# Changes to a nanobody against a Capnocytophaga LytTR family transcriptional regulator

Target, a LytTR family transcriptional regulator from Capnocytophaga: MGACKEQWAAFVWAYAQNYHAQQQGFERLSIRTAEGIELIPLASILYLQSDKGYTTFCLESRETILISKVLKVYEALLPASQFIRCHQSYLVNARYVRKYYKEGILELTTGEHIPVAERRRELVQQWLMKSE

Starting nanobody, numbered sequentially along the chain: QVQLQESGGGLVQPGGSLRLSCAASGDIRRIDDVGWYRQAPGHQRELVAVKSPQGETYYTESVKGRFTISRDNARKMVYLQMNSLKPEDTAVYYCNADILEAGDPSGETFDYWGQGTQVTVSS

Modelled complex:
Amino acid sequence: MGACKEQWAAFVWAYAQNYHAQQQGFERLSIRTAEGIELIPLASILYLQSDKGYTTFCLESRETILISKVLKVYEALLPASQFIRCHQSYLVNARYVRKYYKEGILELTTGEHIPVAERRRELVQQWLMKSE
Amino acid sequence: QVQLQESGGGLVQPGGSLRLSCAASGDIRRIDDVGWYRQAPGHQRELVAVKSPQGETYYTESVKGRFTISRDNARKMVYLQMNSLKPEDTAVYYCNADILEAGDPSGETFDYWGQGTQVTVSS
């Protein structure tokens, strides 16, 4: 009973912080690490790459972060309006896509080439055209 | 052709249990990640649980400690044991799996979905 008021206040504060961040476009992904909680701005993520039960976050800074959760988890957590699963092994932040080659390659603004799975090529093309 | 078929849904009272099953059939070479999603009316579909072929699991926060995903690779079955069910667990539950079709030269998996099974928790 005595802890309910304090828990409620903390909940309201955390909710308000997340709400304001989303409204201002500073969305973040929270990841627990051995050192604590790491907050990764969505805008800093170039793409995610699957690595045998692990996911590598490739950031615009060229920093990488390896996390022991599969890519499917992050596909579900990240907004589908911003990230596209173009390949079984890749989830790409659309804001960094510069060009889509019809051979099934996404070129990022930072120079990386990301493969697009054959079965996903039409879906990816439609997805990119939709944002116009 | 590859198909996923769920079963085991139904009506249950709060605090009750259900076990969902998902049978994968067709020309399958390998099943990679398997998962369960759910969708309540008026809501977006949400991930409930995932299990990698290496055994790593993920559960959305609202079901941790109550739900358990498991798989039987020999029988190509995926399960979701749901305990201590709550009204907010009411949804259509979908089985999902990343599957490599036999004879696919690309080596690429593709995600397959079941038709869904209704779970209703009400007093």
């Amino acid at each position: 009973m005595g802890a309910c008021k304090e828990q409620w206040a903390a909940f309201v504060w955390a909710y308000a912080q997340n709400y304001h961040a989303q409204q201002q476009g500073f969305e973040r992904l929270s990841i627990r690490t051995a050192e604590g909680i790491e907050l990764i701005p969505l805008a800093s993520i170039l793409y995610l790459q699957s690595d045998k039960g692990y996911t590598t976050f490739c950031l615009e800074s060229r920093e990488t972060i390896l996390i022991s959760k599969v890519l499917k988890v992050y596909e579900a957590l990240l907004p589908a309006s911003q990230f596209i699963r173009c390949h079984q092994s890749y989830l790409v932040n659309a804001r960094y896509v510069r060009k889509y080659y019809k051979e099934g390659i996404l070129e990022l603004t930072t120079g990386e080439h990301i493969p697009v799975a054959e079965r996903r090529r039409e879906l990816v093309q439609q997805w990119l055209m939709k944002s116009e | 052709q590859v198909q996923l078929q769920e079963s085991g849904g139904g009506l249950v009272q709060p605090g009750g249990s259900l076990r969902l099953s998902c049978a994968a059939s067709g020309d399958i070479r390998r099943i990679d990640d398997v998962g369960w999603y759910r969708q309540a009316p008026g809501h977006q579909r949400e991930l409930v649980a995932v299990k990698s072929p290496q055994g790593e699991t993920y559960y959305t926060e609202s079901v941790k400690g109550r739900f358990t995903i498991s798989r039987d690779n020999a029988r190509k079955m995926v399960y979701l044991q749901m305990n201590s069910l709550k009204p907010e667990d009411t949804a259509v539950y979908y089985c999902n799996a990343d599957i490599l079709e036999a004879g696919d030269p690309s080596g690429e998996t593709f995600d397959y979905w079941g038709q869904g099974t209704q779970v209703t928790v009400s007093s």

All structures and binding outcomes here were predicted by computer, not measured.

Round 1. Q54E and Y58F changed the binder's CDR2, where Gln54 had grazed target Lys52 and Gly53, and Tyr58 had rested against target Lys69 and Val73. The model suggested that the pair left affinity higher than at the start. The binder shifted, Glu54 settled against Lys52, and Phe58 kept both partners. An acid near lysine may have helped, though neither change was tried alone. This variant became the reference.

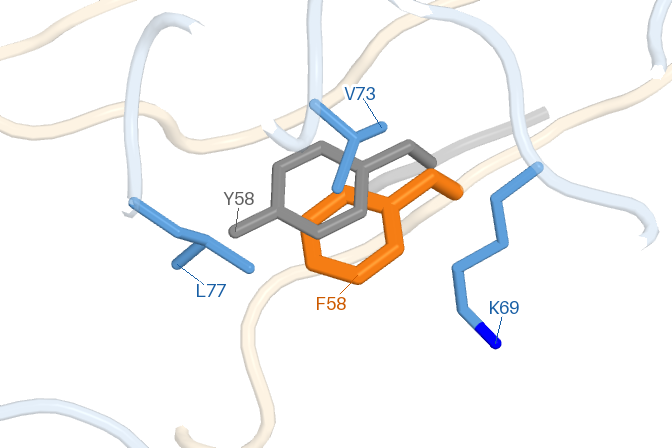
Y58F beside target Lys69, Val73 and Leu77, with the old side chain gray, the new one orange and target residues blue. The close-ups each come from a single predicted structure, whose polar contacts are dashed; the discussion ignores those that don't recur across predictions.

Round 2. E101Y and E108Q replaced two CDR3 acids. Glu101 had formed a salt bridge with target Arg119, while Glu108 had touched target Ala117 and hydrogen-bonded to the Glu118 backbone. Given these changes, the variant was expected to fall far short of the reference in binding. No reliable pose emerged. Losing negative charge beside the target's arginines was a plausible cause.

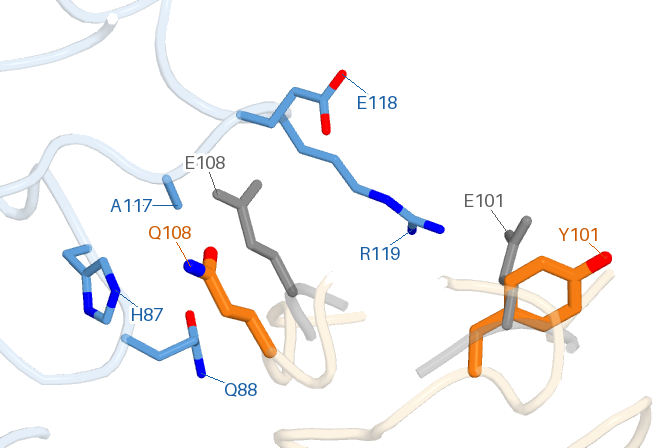
E108Q and E101Y near target Ala117, Glu118 and Arg119.

Round 3. F58Y, D104S, F110Y and Y112N came together. Phe58 had contacted target Lys69 and Val73, while Asp104, Phe110 and Tyr112 had held target Arg119 by a salt bridge, packing and a hydrogen bond, respectively. With these introduced, the predicted verdict for binding was impairment. In a shifted pose, Tyr58 kept only Val73, Tyr110 stayed against Arg119, and Ser104 and Asn112 disengaged. Binder Thr109 also lost its hydrogen bonds to target Gln88. A looser hold on Arg119 probably contributed.

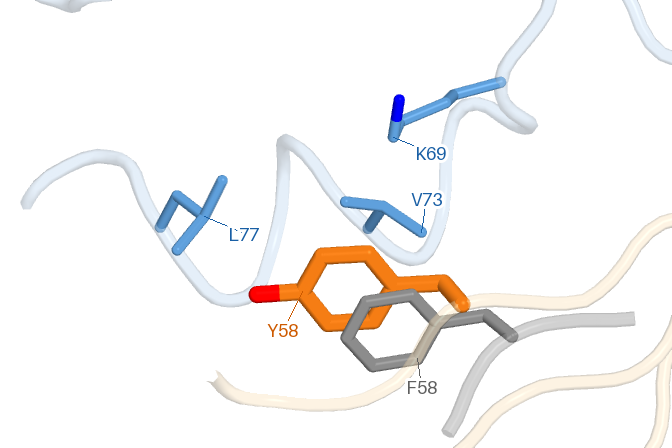
F58Y beside target Lys69, Val73 and Leu77.

Round 4. V50L in CDR2 accompanied D104N, S106A and Y112N in CDR3. Val50 had lain against target Lys72, Ser106 had brushed target Glu118, and Asp104 and Tyr112 had bonded to target Arg119. The model put affinity far below that of the reference. The binder moved and Leu50 added target Val73, but none of the new CDR3 residues kept a steady contact. Extra packing apparently could not replace the polar bonds to Arg119.

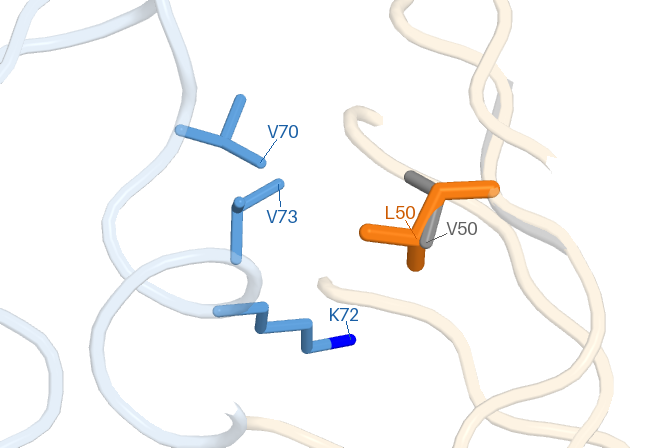
V50L near target Val70, Lys72 and Val73, with the old binder laid onto the new pose.

Round 5. E108I and D111S changed CDR3, where Glu108 had engaged target Ala117 and the Glu118 backbone, and Asp111 had formed a salt bridge with target Arg120. The variant was expected to trail the reference badly in binding. It could not be placed with confidence. As in round 2, removing two acids near a basic patch may have been responsible.

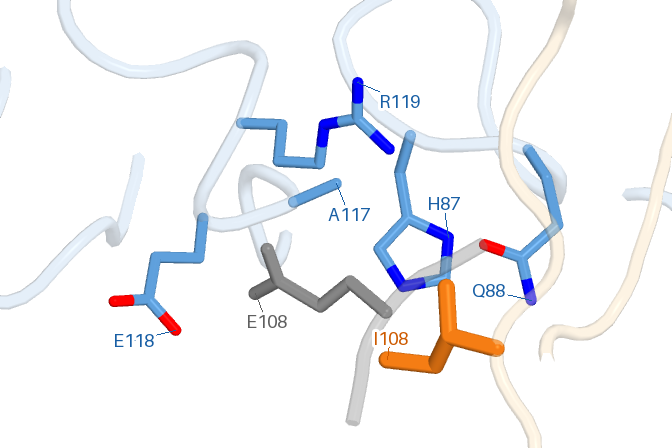
E108I near target Ala117, Glu118 and Arg119.

Round 6. F58L and F110S replaced two binder rings, Phe58 against target Lys69 and Val73, and Phe110 against target Arg119. The computed verdict for binding was severe impairment. The pose was uncertain. Smaller side chains presumably lacked the broad faces that rings offer to lysine and arginine.

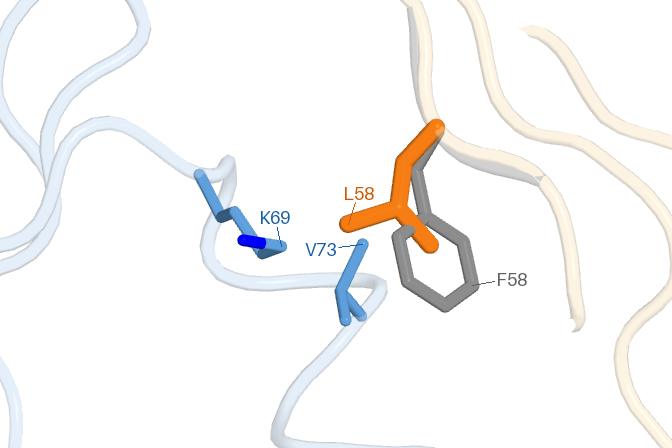
F58L beside target Lys69 and Val73, with the variant laid onto the earlier pose.

Round 7. F58Y was combined with A102E, G103D and S106T in CDR3. Phe58 had touched target Lys69 and Val73, Ala102 and Gly103 had lacked steady partners, and Ser106 had skimmed target Glu118. The model suggested that these changes raised affinity. The pose shifted, Tyr58 retained both contacts, and Thr106 packed against Glu118, perhaps through its added methyl group. Glu102 and Asp103 made no lasting contact, though their charge may have suited the basic surface. All four were carried into the new reference.

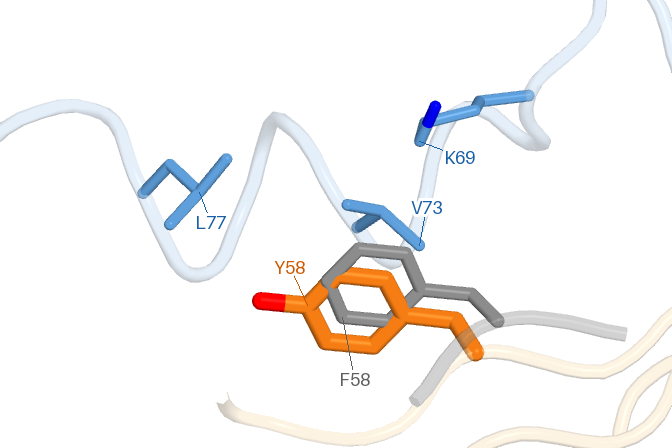
F58Y with target Lys69, Val73 and Leu77.

Round 8. D98N and F110Y altered CDR3, where Asp98 had formed a salt bridge with target Lys72 and Phe110 had leaned on target Arg119. Given both, binding was expected to fall well below that of the reference. Tyr110 still met Arg119, but Asn98 scarcely reached Lys72. The lost charge pair seemed the likelier cause, since asparagine resembles aspartate in shape but is neutral.

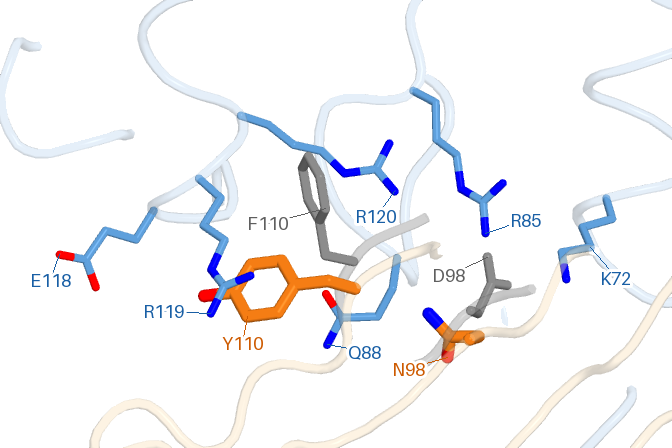
F110Y and D98N near target Lys72 and Arg119.

Round 9. E56D changed a CDR2 residue with no steady partner, and T109L a CDR3 residue that had packed against target Gln88 and made hydrogen bonds to it, including a backbone bond. With these introduced, the predicted verdict was a large loss of binding. Leu109 kept only the packing. In the shifted pose, binder Val50 reached target Val73, and binder Glu108 gained contact with target Glu118 and a hydrogen bond to the Arg119 backbone. These gains apparently did not offset the lost Gln88 bonds.

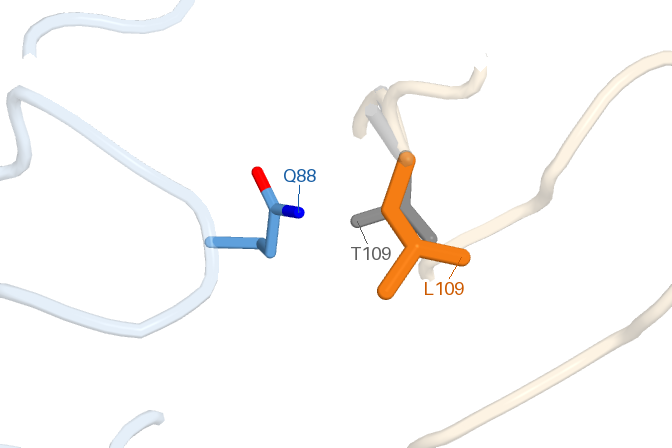
T109L beside target Gln88, with the old binder laid onto the new pose.

Round 10. G107L and T109V changed binder residues facing target Gln88, which Gly107 had grazed and Thr109 had hydrogen-bonded. The model left affinity far lower than before. Leu107 found no stable partner, and Val109 touched Gln88 without bonding. As the binder moved, its Leu47 and Thr106 lost target Val73 and Glu118, respectively, and its Glu108 approached the like-charged Glu118. Valine matches threonine's shape without the hydroxyl, so that group probably mattered, although losing glycine's flexibility could also have hurt.

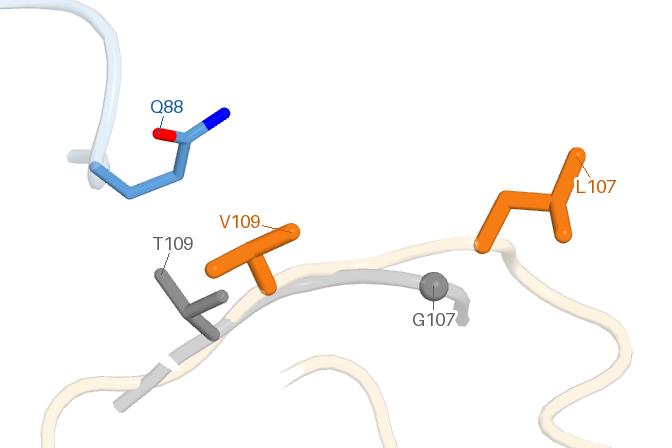
T109V and G107L beside target Gln88.

Round 11. D33Y in CDR1 was paired with D111Q. Asp33 had touched target Val70, and Asp111 had paired with target Arg120. The variant was expected to bind much less well than the reference. No dependable pose was found. Added bulk at position 33 and the loss of two acids were both possible causes.

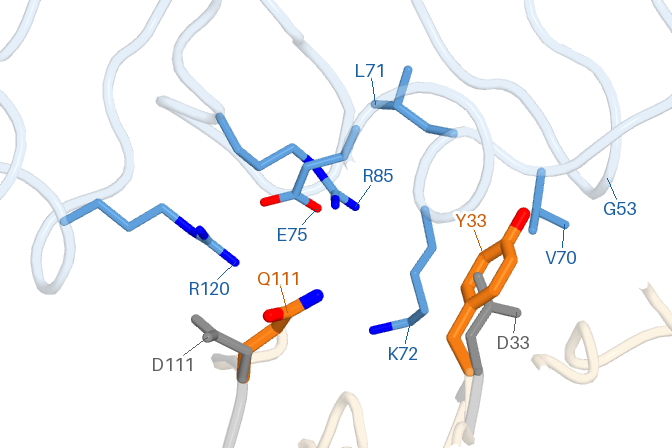
D111Q and D33Y near target Val70, Lys72 and Arg120, with the variant laid onto the earlier pose.

Round 12. D33E, N96R, F110T and Y112V were made together. Asp33 had contacted target Val70, Asn96 in CDR3 had hydrogen-bonded to target Lys72, and Phe110 and Tyr112 had held target Arg119. The modelled verdict for binding was heavy impairment. The complex remained unresolved. Arg96 may have repelled Lys72, while the smaller residues at 110 and 112 may have left Arg119 unsupported.

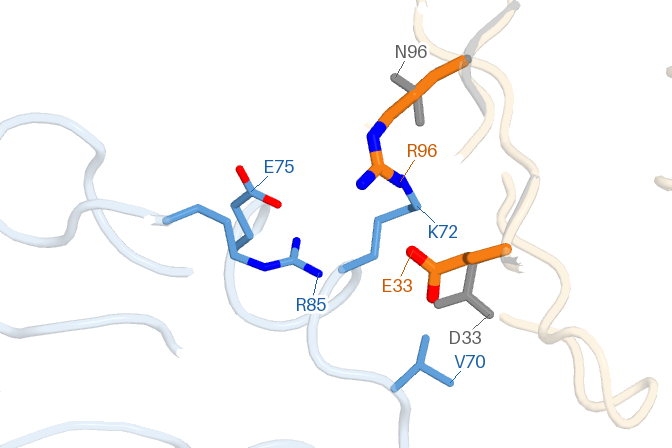
D33E and N96R near target Val70 and Lys72, with the variant laid onto the earlier pose.

Round 13. P53A in CDR2 accompanied F110Y. Pro53 had made no steady contact, and Phe110 had rested on target Arg119. The model suggested that affinity ended higher than before. Ala53 remained unengaged, but Tyr110 packed against target Ala117, Arg119 and Arg120 and hydrogen-bonded to the backbone of target Glu118 and Arg119. Binder Val50 also gained target Val73. The hydroxyl plausibly helped, yet Tyr110 had formed no such bonds in rounds 3 and 8, so any benefit seemed to depend on intact surrounding contacts or on Ala53. This variant became the reference.

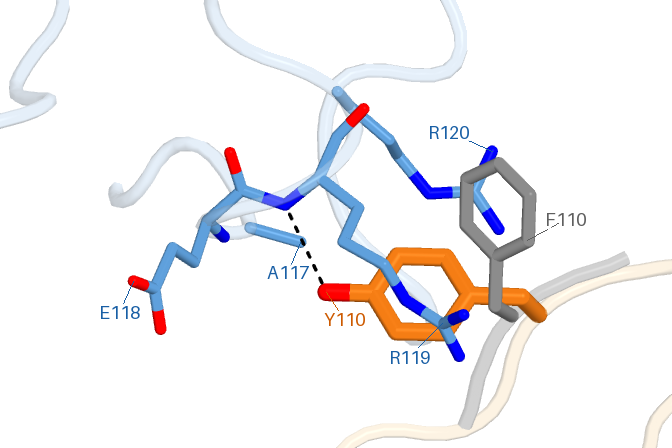
F110Y among target Ala117, Glu118, Arg119 and Arg120.

Round 14. E54W and D98Q removed two binder acids. Glu54 had lain against target Lys52 and Gly53, bonding to the latter's backbone, and Asp98 had paired with target Lys72. Given these changes, the variant was expected to lag far behind the reference in binding. Its placement was unreliable. Neutralizing position 98 may again have been costly, and tryptophan may have fitted poorly at 54.

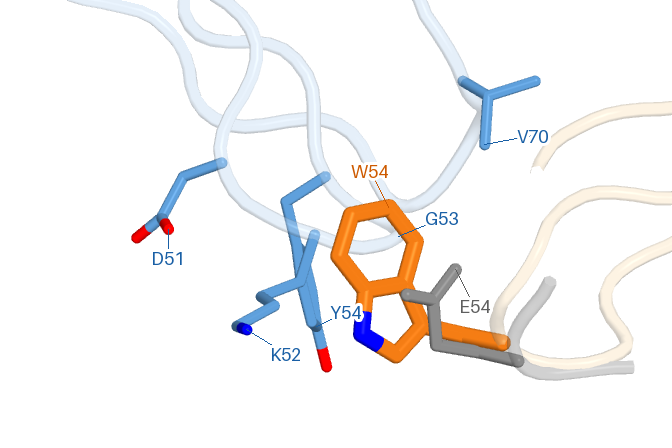
E54W near target Lys52 and Gly53, with the variant laid onto the earlier pose.

Round 15. S52M and Y58W enlarged two CDR2 residues, Ser52 against target Val70 and Tyr58 against target Lys69 and Val73. With both introduced, the predicted verdict was much weaker binding. No trustworthy pose remained to explain it, though crowding was a reasonable guess.

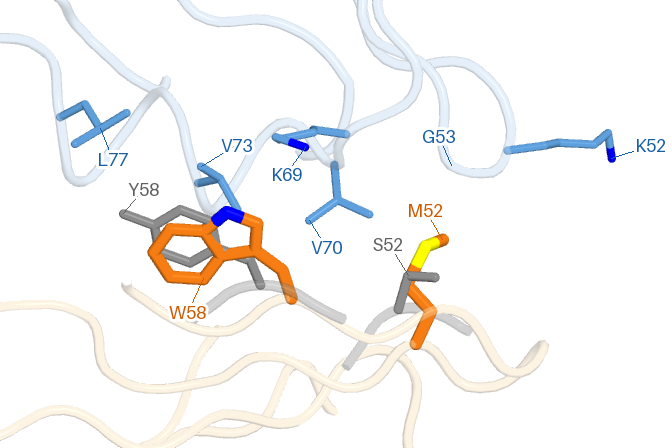
Y58W and S52M near target Lys69, Val70 and Val73.

Round 16. E101D and T106S each trimmed a carbon from a CDR3 side chain. Glu101 had formed a salt bridge with target Arg119, and Thr106 had touched target Glu118. The model suggested that the pair lowered affinity. Asp101 kept the bridge, but Ser106 disengaged, and binder Tyr110 lost target Ala117 and both backbone hydrogen bonds. The larger side chains may have helped to position the loop.

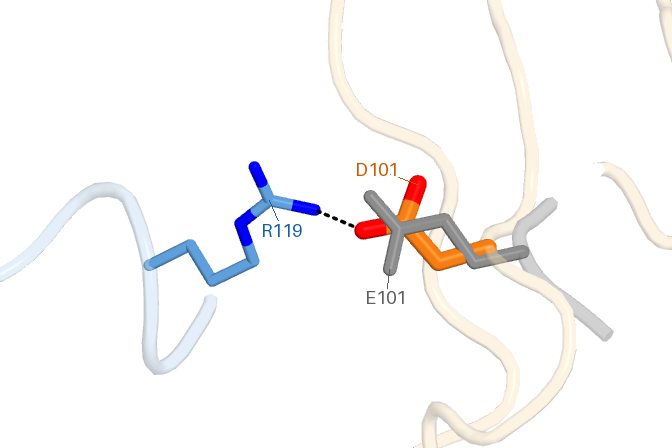
E101D beside target Arg119.

The best design came from round 13. It carried P53A, Q54E, A102E, G103D, S106T and F110Y, had a confidently modelled interface, and was predicted to bind far better than the start.

Final sequence: QVQLQESGGGLVQPGGSLRLSCAASGDIRRIDDVGWYRQAPGHQRELVAVKSAEGETYYTESVKGRFTISRDNARKMVYLQMNSLKPEDTAVYYCNADILEEDDPTGETYDYWGQGTQVTVSS

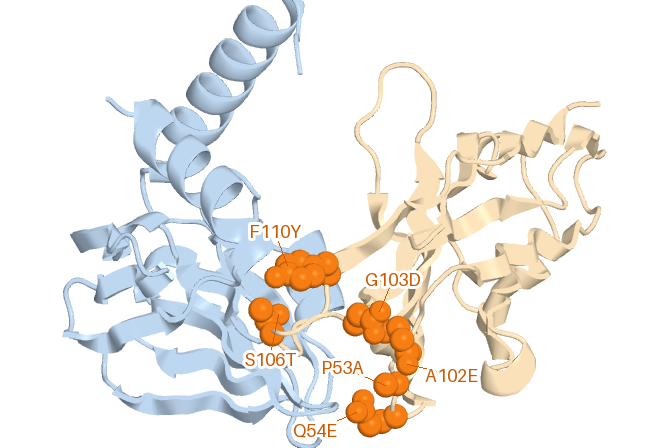
The final complex, with the target pale blue, the binder pale orange and side chains that differ from the start as orange spheres.

Overall, the predictions favored an acidic binder with well-placed rings facing two basic patches. Around target Lys72, they favored binder Asp98 for a salt bridge, Asn96 for a hydrogen bond, compact residues at 33, 50 and 52, and phenylalanine or tyrosine at 58. Around target Arg119, they favored binder acids at 101, 104 and 108, threonine at 106, and tyrosines at 110 and 112. Binder Glu54 beside target Lys52, and binder Thr109 bonded to target Gln88, completed the interface. Binder Asp111 also seemed worth keeping, although its salt bridge was not among the final contacts.

The predictions disfavored neutralizing these acids, replacing rings with smaller side chains, putting a nonpolar residue at 109, and adding bulk or positive charge near target Val70 and Lys72. Because every round combined changes, each preference for a single position remained an inference.